Scientist: The target is the methylated-DNA-[protein]-cysteine S-methyltransferase DNA binding domain-containing protein from Gammaproteobacteria: MNNTFDRFCLVLSQLPKGYVCSYGHLAKLAGLGGPRQSSQLLKHLPSDSTLPWYRVVNAQGKLADFVGADKQRLLLEAEGITFTSAGYIPRHYFL

The starting antibody Fv, numbered sequentially along each chain, is: VH: QVQLQQSGAELAKPGASVNLSCKASGYTFTDYDIHWVKQRPGQGLEWIGYIITEVGSASYNQQFKDKATLTADKSSSTAYMQLSRLTYEDSSVYYCARTGGIGWSDGSILAVWGTGTTVTVSS VL: DVLMTQIPLSLPVSLGDQASISCRSSQNLSDSSGSNFLEWYLQKPGQSPKLLIYKASNRASGVPDRFSGSGSGTDFTLKISRVEAEDLGVYYCFQGFHSPRTFGSGTKLEIK

Predicted starting complex, target first:
Amino acid sequence: MNNTFDRFCLVLSQLPKGYVCSYGHLAKLAGLGGPRQSSQLLKHLPSDSTLPWYRVVNAQGKLADFVGADKQRLLLEAEGITFTSAGYIPRHYFL
Amino acid sequence: QVQLQQSGAELAKPGASVNLSCKASGYTFTDYDIHWVKQRPGQGLEWIGYIITEVGSASYNQQFKDKATLTADKSSSTAYMQLSRLTYEDSSVYYCARTGGIGWSDGSILAVWGTGTTVTVSS
Amino acid sequence: DVLMTQIPLSLPVSLGDQASISCRSSQNLSDSSGSNFLEWYLQKPGQSPKLLIYKASNRASGVPDRFSGSGSGTDFTLKISRVEAEDLGVYYCFQGFHSPRTFGSGTKLEIK
């Protein structure tokens, strides 16, 4: 049994609607080595996982330039997050 | 079995609007995005946009932003595309397609395609 | 928009031949982990497109192993080791990494 992946998925499942968590903070909560491991475990979620991957952002609150960034923004806005005009997530949305 | 059944052929006049449907079965409709693709007669494929069925938010190819409107009805597991201000250039086959996965890396894979709807714009 | 250039546009073959189709993108399709966001679709005459290969090299469910995809970054190849009659149709590459998502112009695989 992979305790690291199971713990990561549990922590990820507990991220509340309307808030975001940095990769580094998620790593700390899940007992990982750092934000890069958070990113890797997110990539390894099963294709049918409904876990809230989109609630994880970088510490600056800017969405990465990657495949899903437009979907991530739409999902976060549907949960009540308002981005600044510069495209950042204000600090009061961070856990 | 996952299926996307599209509505039947549409014959319309220039300036009119049509509403195309894409009924999903065999899976949880709100878990997966629906994309739309245009194919002009004898030509290739153009990506129109997609809708996040769970929340009803859509994203569009800029070329179609003033042409297409995407919606979803959770209660009937049906996605819709309305085409407005039709011109002869809109005569095409239109496909819906479901993504291959829910999450981060599989959301662009068009894994299951609908049956296609032919729209003919003629005076 | 990312331009997807397919070569050749038409590929006449005899049954049993090897076939090779090239797709080049005007921008990089790899993410930071090395995953390539390039798909191949086959549209047989009178049918909807069907997913053949995803993420450059993975065969979709039910796709015979005579189909293989390779490449990375901007250059990708689809190979068919022994063409069968059911393989005839138009092959499209597709990128979903950059907005808007774009298809290649297509390669028609047809009998000589």
């Amino acid at each position: 049994m992979n305790n690291t992946f199971d713990r990561f998925c549990l922590v990820l499942s507990q991220l509340p609607k309307g808030y975001v968590c940095s990769y580094g903070h998620l790593a700390k909560l899940a007992g990982l080595g750092g934000p890069r491991q958070s990113s890797q475990l997110l990539k390894h979620l099963p294709s049918d996982s409904t876990l809230p991957w989109y609630r994880v952002v970088n510490a600056q609150g800017k969405l990465a330039d990657f495949v899903g960034a437009d979907k991530q923004r739409l999902l976060l806005e549907a949960e009540g997050i308002t981005f600044t005009s510069a495209g950042y997530i204000p600090r009061h949305y961070f856990l | 079995q996952v299926q996307l059944q599209q509505s039947g052929a549409e014959l319309a006049k220039p300036g009119a609007s049509v509403n195309l449907s894409c009924k999903a079965s065999g899976y949880t409709f709100t878990d997966y995005d629906i994309h739309w693709v245009k194919q002009r007669p004898g030509q290739g494929l153009e990506w129109i946009g997609y809708i996040i069925t769970e929340v009803g938010s859509a994203s569009y190819n800029q070329q179609f932003k003033d042409k297409a409107t995407l919606t979803a009805d959770k209660s009937s597991s049906t996605a819709y595309m309305q085409l407005s201000r039709l011109t002869y250039e809109d005569s095409s086959v239109y496909y819906c397609a479901r993504t291959g996965g829910i999450g981060w890396s599989d959301g662009s894979i068009l894994a299951v395609w609908g049956t296609g709807t032919t729209v003919t714009v003629s005076s | 928009d990312v331009l997807m250039t397919q070569i050749p546009l038409s590929l006449p073959v005899s049954l049993g031949d090897q076939a090779s189709i090239s797709c080049r993108s005007s921008q990089n399709l790899s993410d930071s982990s090395g995953s390539n966001f390039l798909e191949w679709y086959l549209q047989k005459p009178g049918q909807s497109p069907k997913l053949l290969i995803y993420k450059a090299s993975n065969r979709a469910s039910g796709v015979p192993d005579r189909f293989s995809g390779s490449g990375s970054g901007t250059d990708f190849t689809l190979k068919i080791s022994r063409v069968e009659a059911e393989d005839l149709g138009v092959y499209y590459c597709f990128q979903g990494f950059h907005s808007p998502r774009t298809f290649g112009s297509g390669t028609k695989l047809e009998i000589k």

Colleague: All structures and binding effects here are computed, not measured.

Scientist: Assess whether VH Y50R+W104K damages binding to the target.

Colleague: It does; predicted binding suffers badly. VH Y50 in CDR-H2 normally hydrogen-bonds to target D70 and the K71 backbone, while VH W104 in CDR-H3 rests against target K43, W53 and F66. With both rings replaced by flexible, charged side chains, the antibody cannot be placed reliably. The starting design remains the baseline.

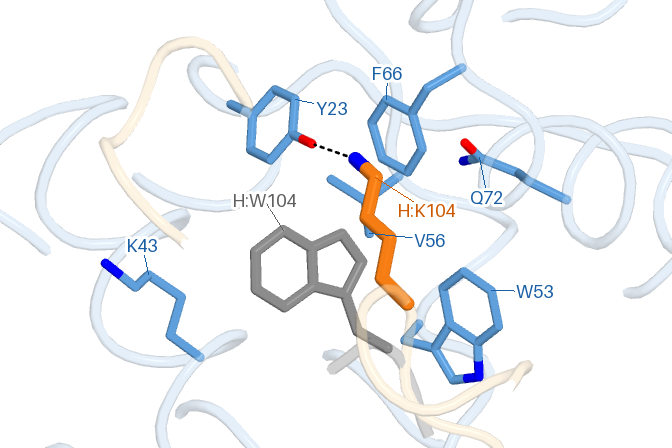
VH W104K near target K43, W53 and F66, with the old side chain gray, the new one orange and target residues blue. In every panel, a dashed line is a polar contact in that particular model; the discussion ignores those that don't recur across predictions.

Scientist: Is binding impaired by VH S57Y+W104R?

Colleague: Yes, severely, in the prediction. VH S57 in CDR-H2 originally lies against target L74, but the mutant has no dependable pose to inspect. Tyrosine may crowd that helix, and arginine probably suits the aromatic surface of target W53 and F66 poorly.

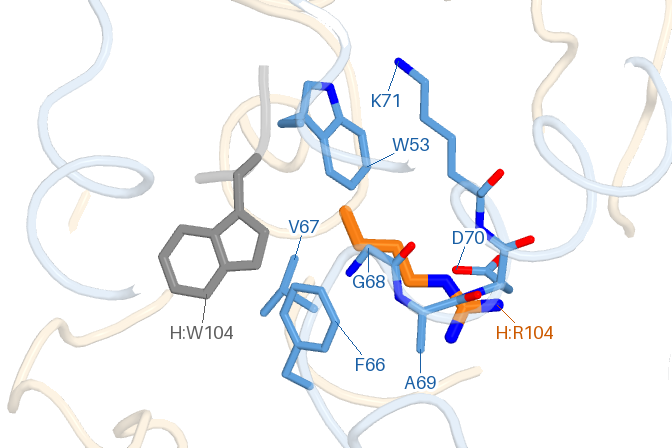
VH W104R overlaid on the baseline pose, with target W53, F66 and V67.

Scientist: Is the VH D33Y+W104V mutant worse at binding than the baseline?

Colleague: Yes, it is predicted to be far worse, and its placement is uncertain. VH D33 in CDR-H1 gives up the charge that pairs with target K71, and valine offers much less surface than tryptophan. All three mutants remove VH W104, which suggests an anchor, though each carries a second edit.

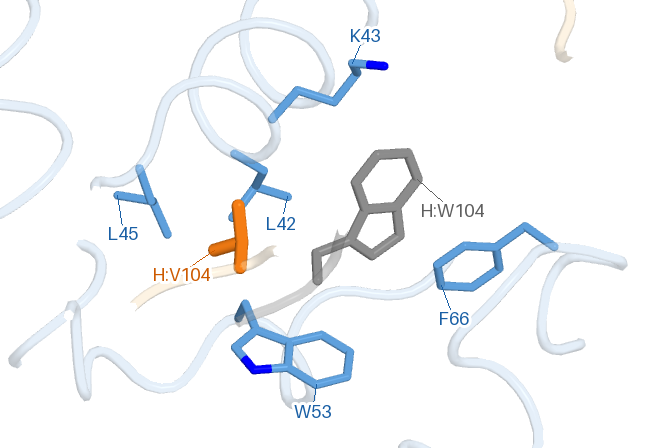
VH W104V overlaid on the baseline pose, with target L42, W53 and F66.

Scientist: Assess whether VH S105R + VL F37Y damages binding.

Colleague: It does; modelled binding suffers. In CDR-H3, arginine lies against target K43, which serine only grazes. In CDR-L1, however, tyrosine fails to hold phenylalanine's contact with target V67. That loss may outweigh the gain, but neither edit is isolated.

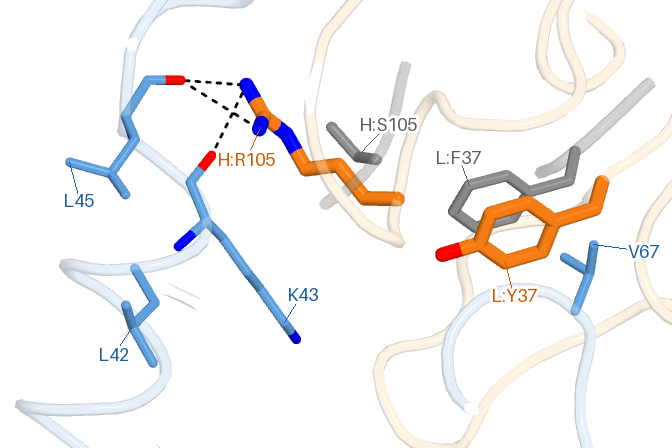
VH S105R + VL F37Y, with target K43, L45 and V67.

Scientist: Is binding impaired by VH I102K+S105K?

Colleague: Not at all; predicted binding is enhanced, and this becomes the baseline. VH K102 keeps isoleucine's backbone hydrogen bonds to target S47 and K71 and its contact with target D48, where a positive charge is plausibly welcome. VH K105 reaches farther than serine, meeting target K43 and hydrogen-bonding to the K43 and L45 backbones. Nearby, VH G103 gains a backbone bond to target S47, and VH W104 reaches target V67. Either lysine could be responsible.

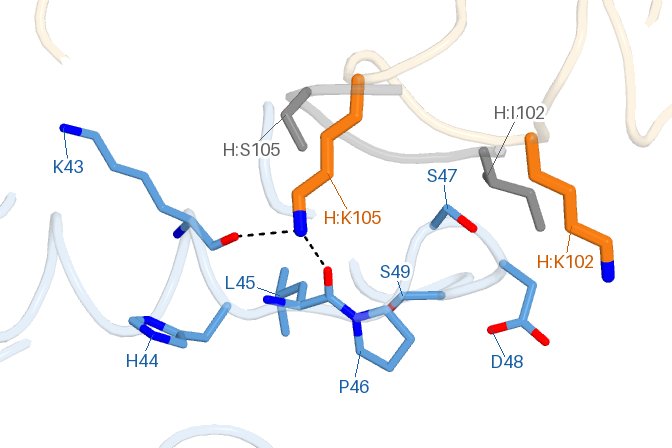
VH I102K+S105K beside target K43, L45, S47 and D48.

Scientist: Is the VH G103L + VL F37Y mutant worse at binding than this baseline?

Colleague: No, it is computed to be better, and both edits carry forward. In CDR-H3, leucine trades glycine's backbone bond to target S47 for side-chain contact with the target loop at L45, S47 and S49. VL Y37 stays against target V67 this time, so its behavior seems to depend on context. Fuller coverage of the loop may explain the gain, although the tyrosine could contribute.

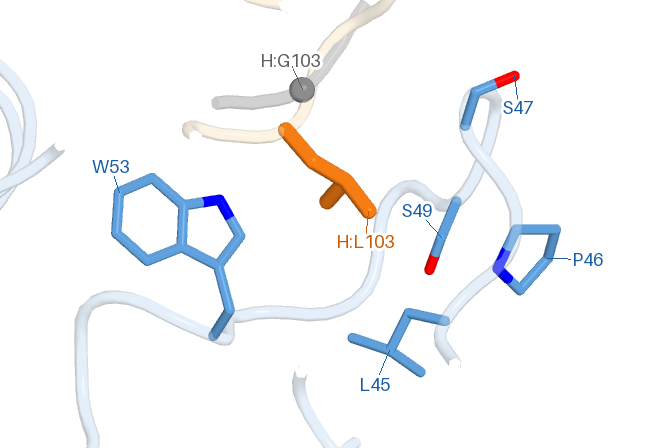
VH G103L with target L45, S47, S49 and W53.

Scientist: Assess whether VH K102Y+L103G damages binding.

Colleague: It does; binding is expected to suffer. VH position 102 loses its backbone bond to target S47, and position 103 its packing against target L45, S47 and S49. Both new residues merely brush S47, suggesting that CDR-H3 loosens its hold on this loop.

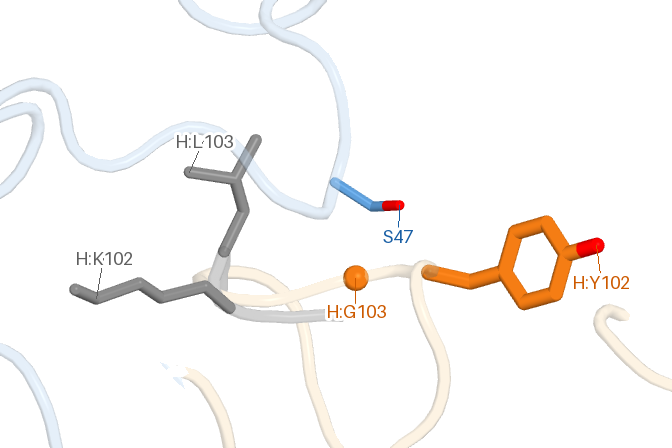
VH K102Y+L103G near target S47, with the baseline overlaid on the mutant pose.

Scientist: Is binding impaired by VH S57T+G101F?

Colleague: Yes, predicted binding is impaired. Serine sits against target L74, whereas threonine only skims L74 and A78. In CDR-H3, phenylalanine makes fuller contact with target S47 than glycine does, but hydrogen bonds disappear from VH S59 to target D70 and from VH K105 to target K43. The added bulk may shift the fit.

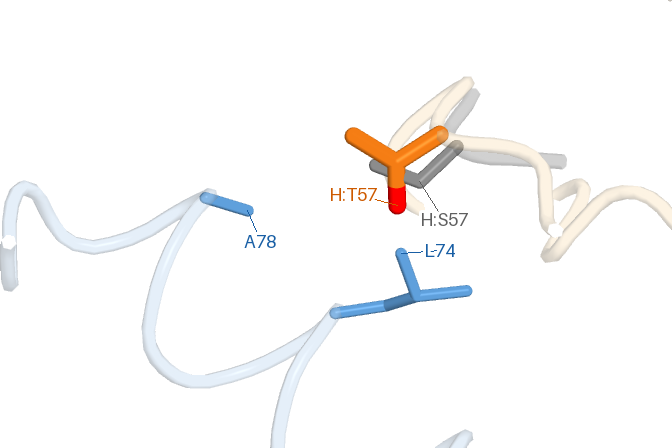
VH S57T beside target L74 and A78.

Scientist: Is the VL F97Y mutant worse at binding than the baseline?

Colleague: No, their predictions are comparable. Either ring at this CDR-L3 position rests on target V67, and the hydroxyl appears to add little. The baseline keeps phenylalanine.

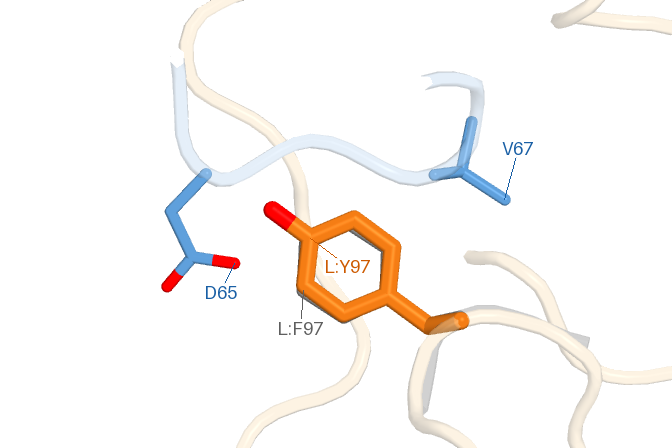
VL F97Y with target D65 and V67.

Scientist: Assess whether VH K102R+K105I damages binding.

Colleague: It doesn't; modelled binding is stable. Arginine retains the backbone bond to target S47, adds contact with target D48 and T50, and hydrogen-bonds to the S49 backbone. Isoleucine cannot make lysine's bonds to the backbones of target K43 and L45. Gains and losses may cancel, and neither edit is kept.

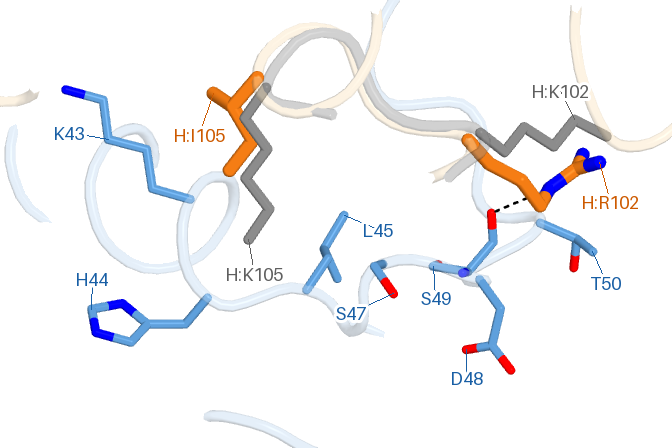
VH K102R+K105I with target K43, L45, D48, S49 and T50.

Scientist: Is binding impaired by VL R101K?

Colleague: Not at all; it is predicted to be enhanced, making this the new baseline. Neither residue at this CDR-L3 position touches the target consistently, so direct contact doesn't explain it. Elsewhere, VH Y50 gains packing with target L74, VH W104 with target V67, and VH K105 with target K43, while VH L103 eases off target L45. The effect may be an indirect adjustment of neighboring loops.

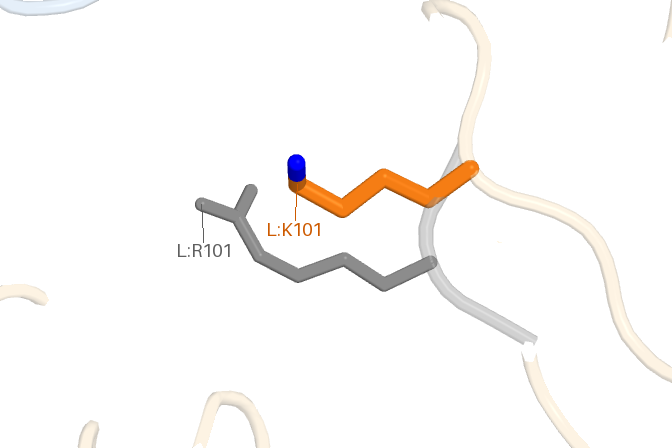
VL R101K, with no target residue close enough to draw.

Scientist: Is the VH L103G + VL Y37S mutant worse at binding than this baseline?

Colleague: Yes, far worse by the prediction. In this baseline, leucine lightly touches target L45, P46, S47, S49 and W53. Glycine restores a backbone bond to S47 but gives up that coverage, and serine hardly reaches target V67, where tyrosine packs. VH K105 and D106 also lose packing against the target loop. Shrinking both side chains probably removes too much shared surface.

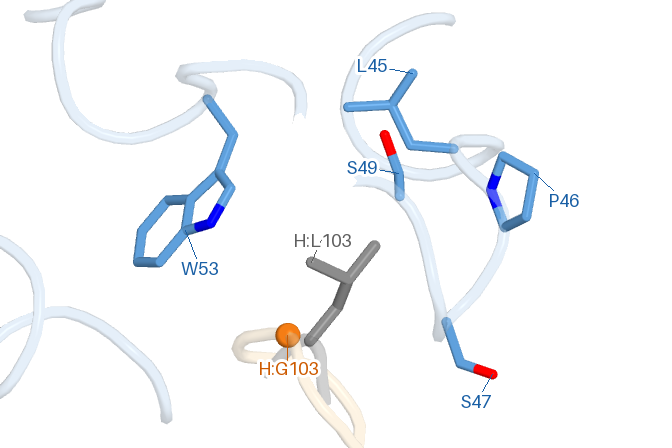
VH L103G with target L45, P46, S47, S49 and W53.

Scientist: Assess whether VH L103H + VL F97V damages binding.

Colleague: It does; computed binding suffers greatly. Histidine settles against target S47 and W53, which leucine only grazes. But VL F97 spans target D65, F66 and V67, and valine keeps just a faint touch on V67. Losing the ring is a plausible cause, though the more polar histidine may also cost something.

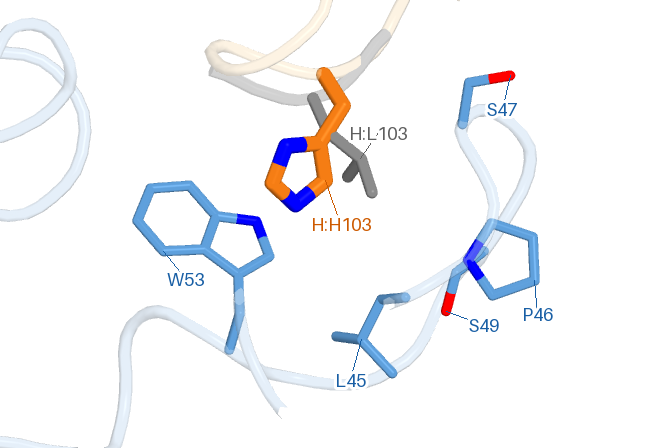
VH L103H with target L45, S47 and W53.

Scientist: Is binding impaired by VH S59G + VL Y37W?

Colleague: No, it is preserved in the prediction, and the baseline stands. Glycine in CDR-H2 drops serine's hydrogen bond to target D70, while tryptophan covers target V67 as tyrosine does. That bond may be dispensable, or offset by the larger ring or by new packing between VH Y50 and target K71.

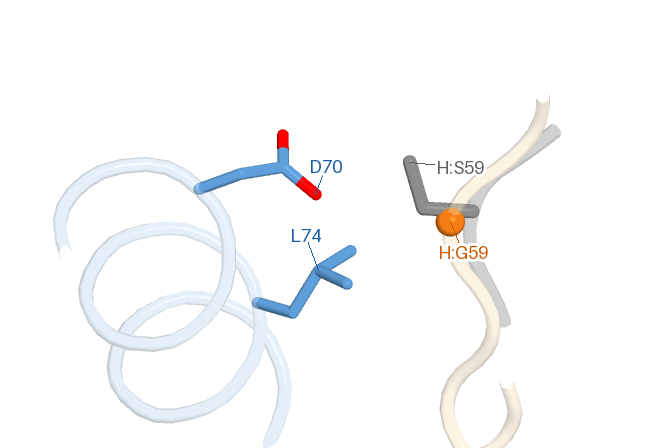
VH S59G beside target D70 and L74.

Scientist: Is the VH I52E + VL S33Y mutant worse at binding than the baseline?

Colleague: Yes, it is predicted to be much worse, with no trustworthy pose. VH I52 in CDR-H2 nestles against target K71, L74 and L75, while VL S33 in CDR-L1 just skims target K43. Burying a carboxylate beside leucines is probably costly, although the bulky tyrosine could also interfere.

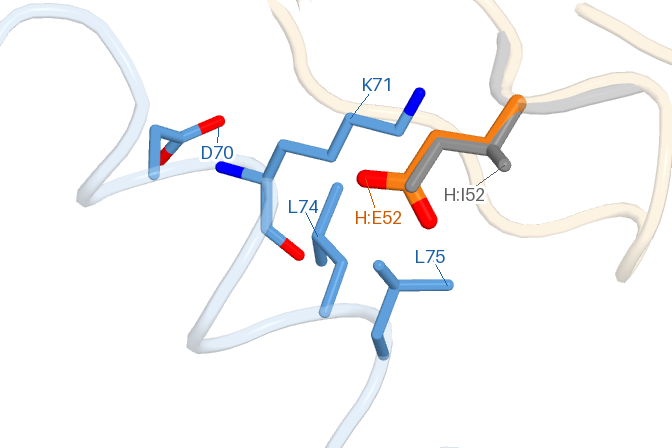
VH I52E overlaid on the baseline pose, with target K71, L74 and L75.

Scientist: Which design comes out best overall?

Colleague: The one carrying VH I102K+G103L+S105K and VL F37Y+R101K. Its interface is confidently modelled, and its predicted binding is far better than the starting design's: VH: QVQLQQSGAELAKPGASVNLSCKASGYTFTDYDIHWVKQRPGQGLEWIGYIITEVGSASYNQQFKDKATLTADKSSSTAYMQLSRLTYEDSSVYYCARTGGKLWKDGSILAVWGTGTTVTVSS VL: DVLMTQIPLSLPVSLGDQASISCRSSQNLSDSSGSNYLEWYLQKPGQSPKLLIYKASNRASGVPDRFSGSGSGTDFTLKISRVEAEDLGVYYCFQGFHSPKTFGSGTKLEIK

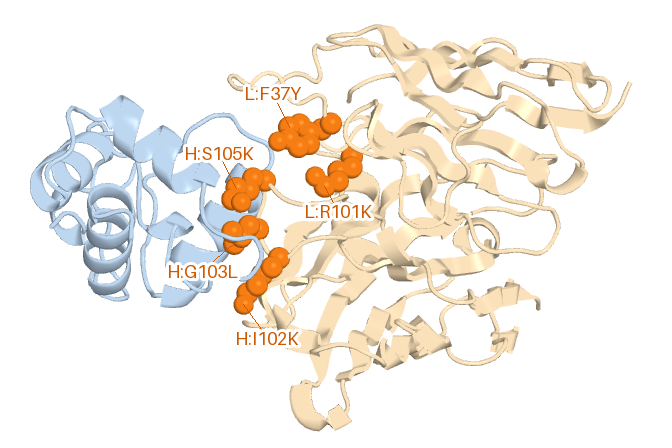
The final complex, with the target pale blue, the binder pale orange and the side chains that differ from the start as orange spheres.

Scientist: What does this target want from a binder?

Colleague: The predictions favor aromatic cover over target W53, F66 and V67: tryptophan at VH 104, phenylalanine or tyrosine at VL 97, and tyrosine or tryptophan at VL 37. Along the target helix from D70 to A78, they favor nonpolar VH I52 and V55 against the leucines, small VH S57, VH Y50 hydrogen-bonding to target D70, and acidic VH D33 paired with target K71.

For target K43 through T50, they favor long, basic side chains at VH 102 and 105, with leucine at VH 103, although isoleucine at 105 is tolerated alongside arginine at 102. Lysine at VL 101 is the only improvement isolated by a single edit; most other preferences are inferred from paired edits or contacts.

They disfavor replacing VH W104, shrinking the rings facing target V67, returning VH 103 to glycine, and putting charge against target L74 and L75.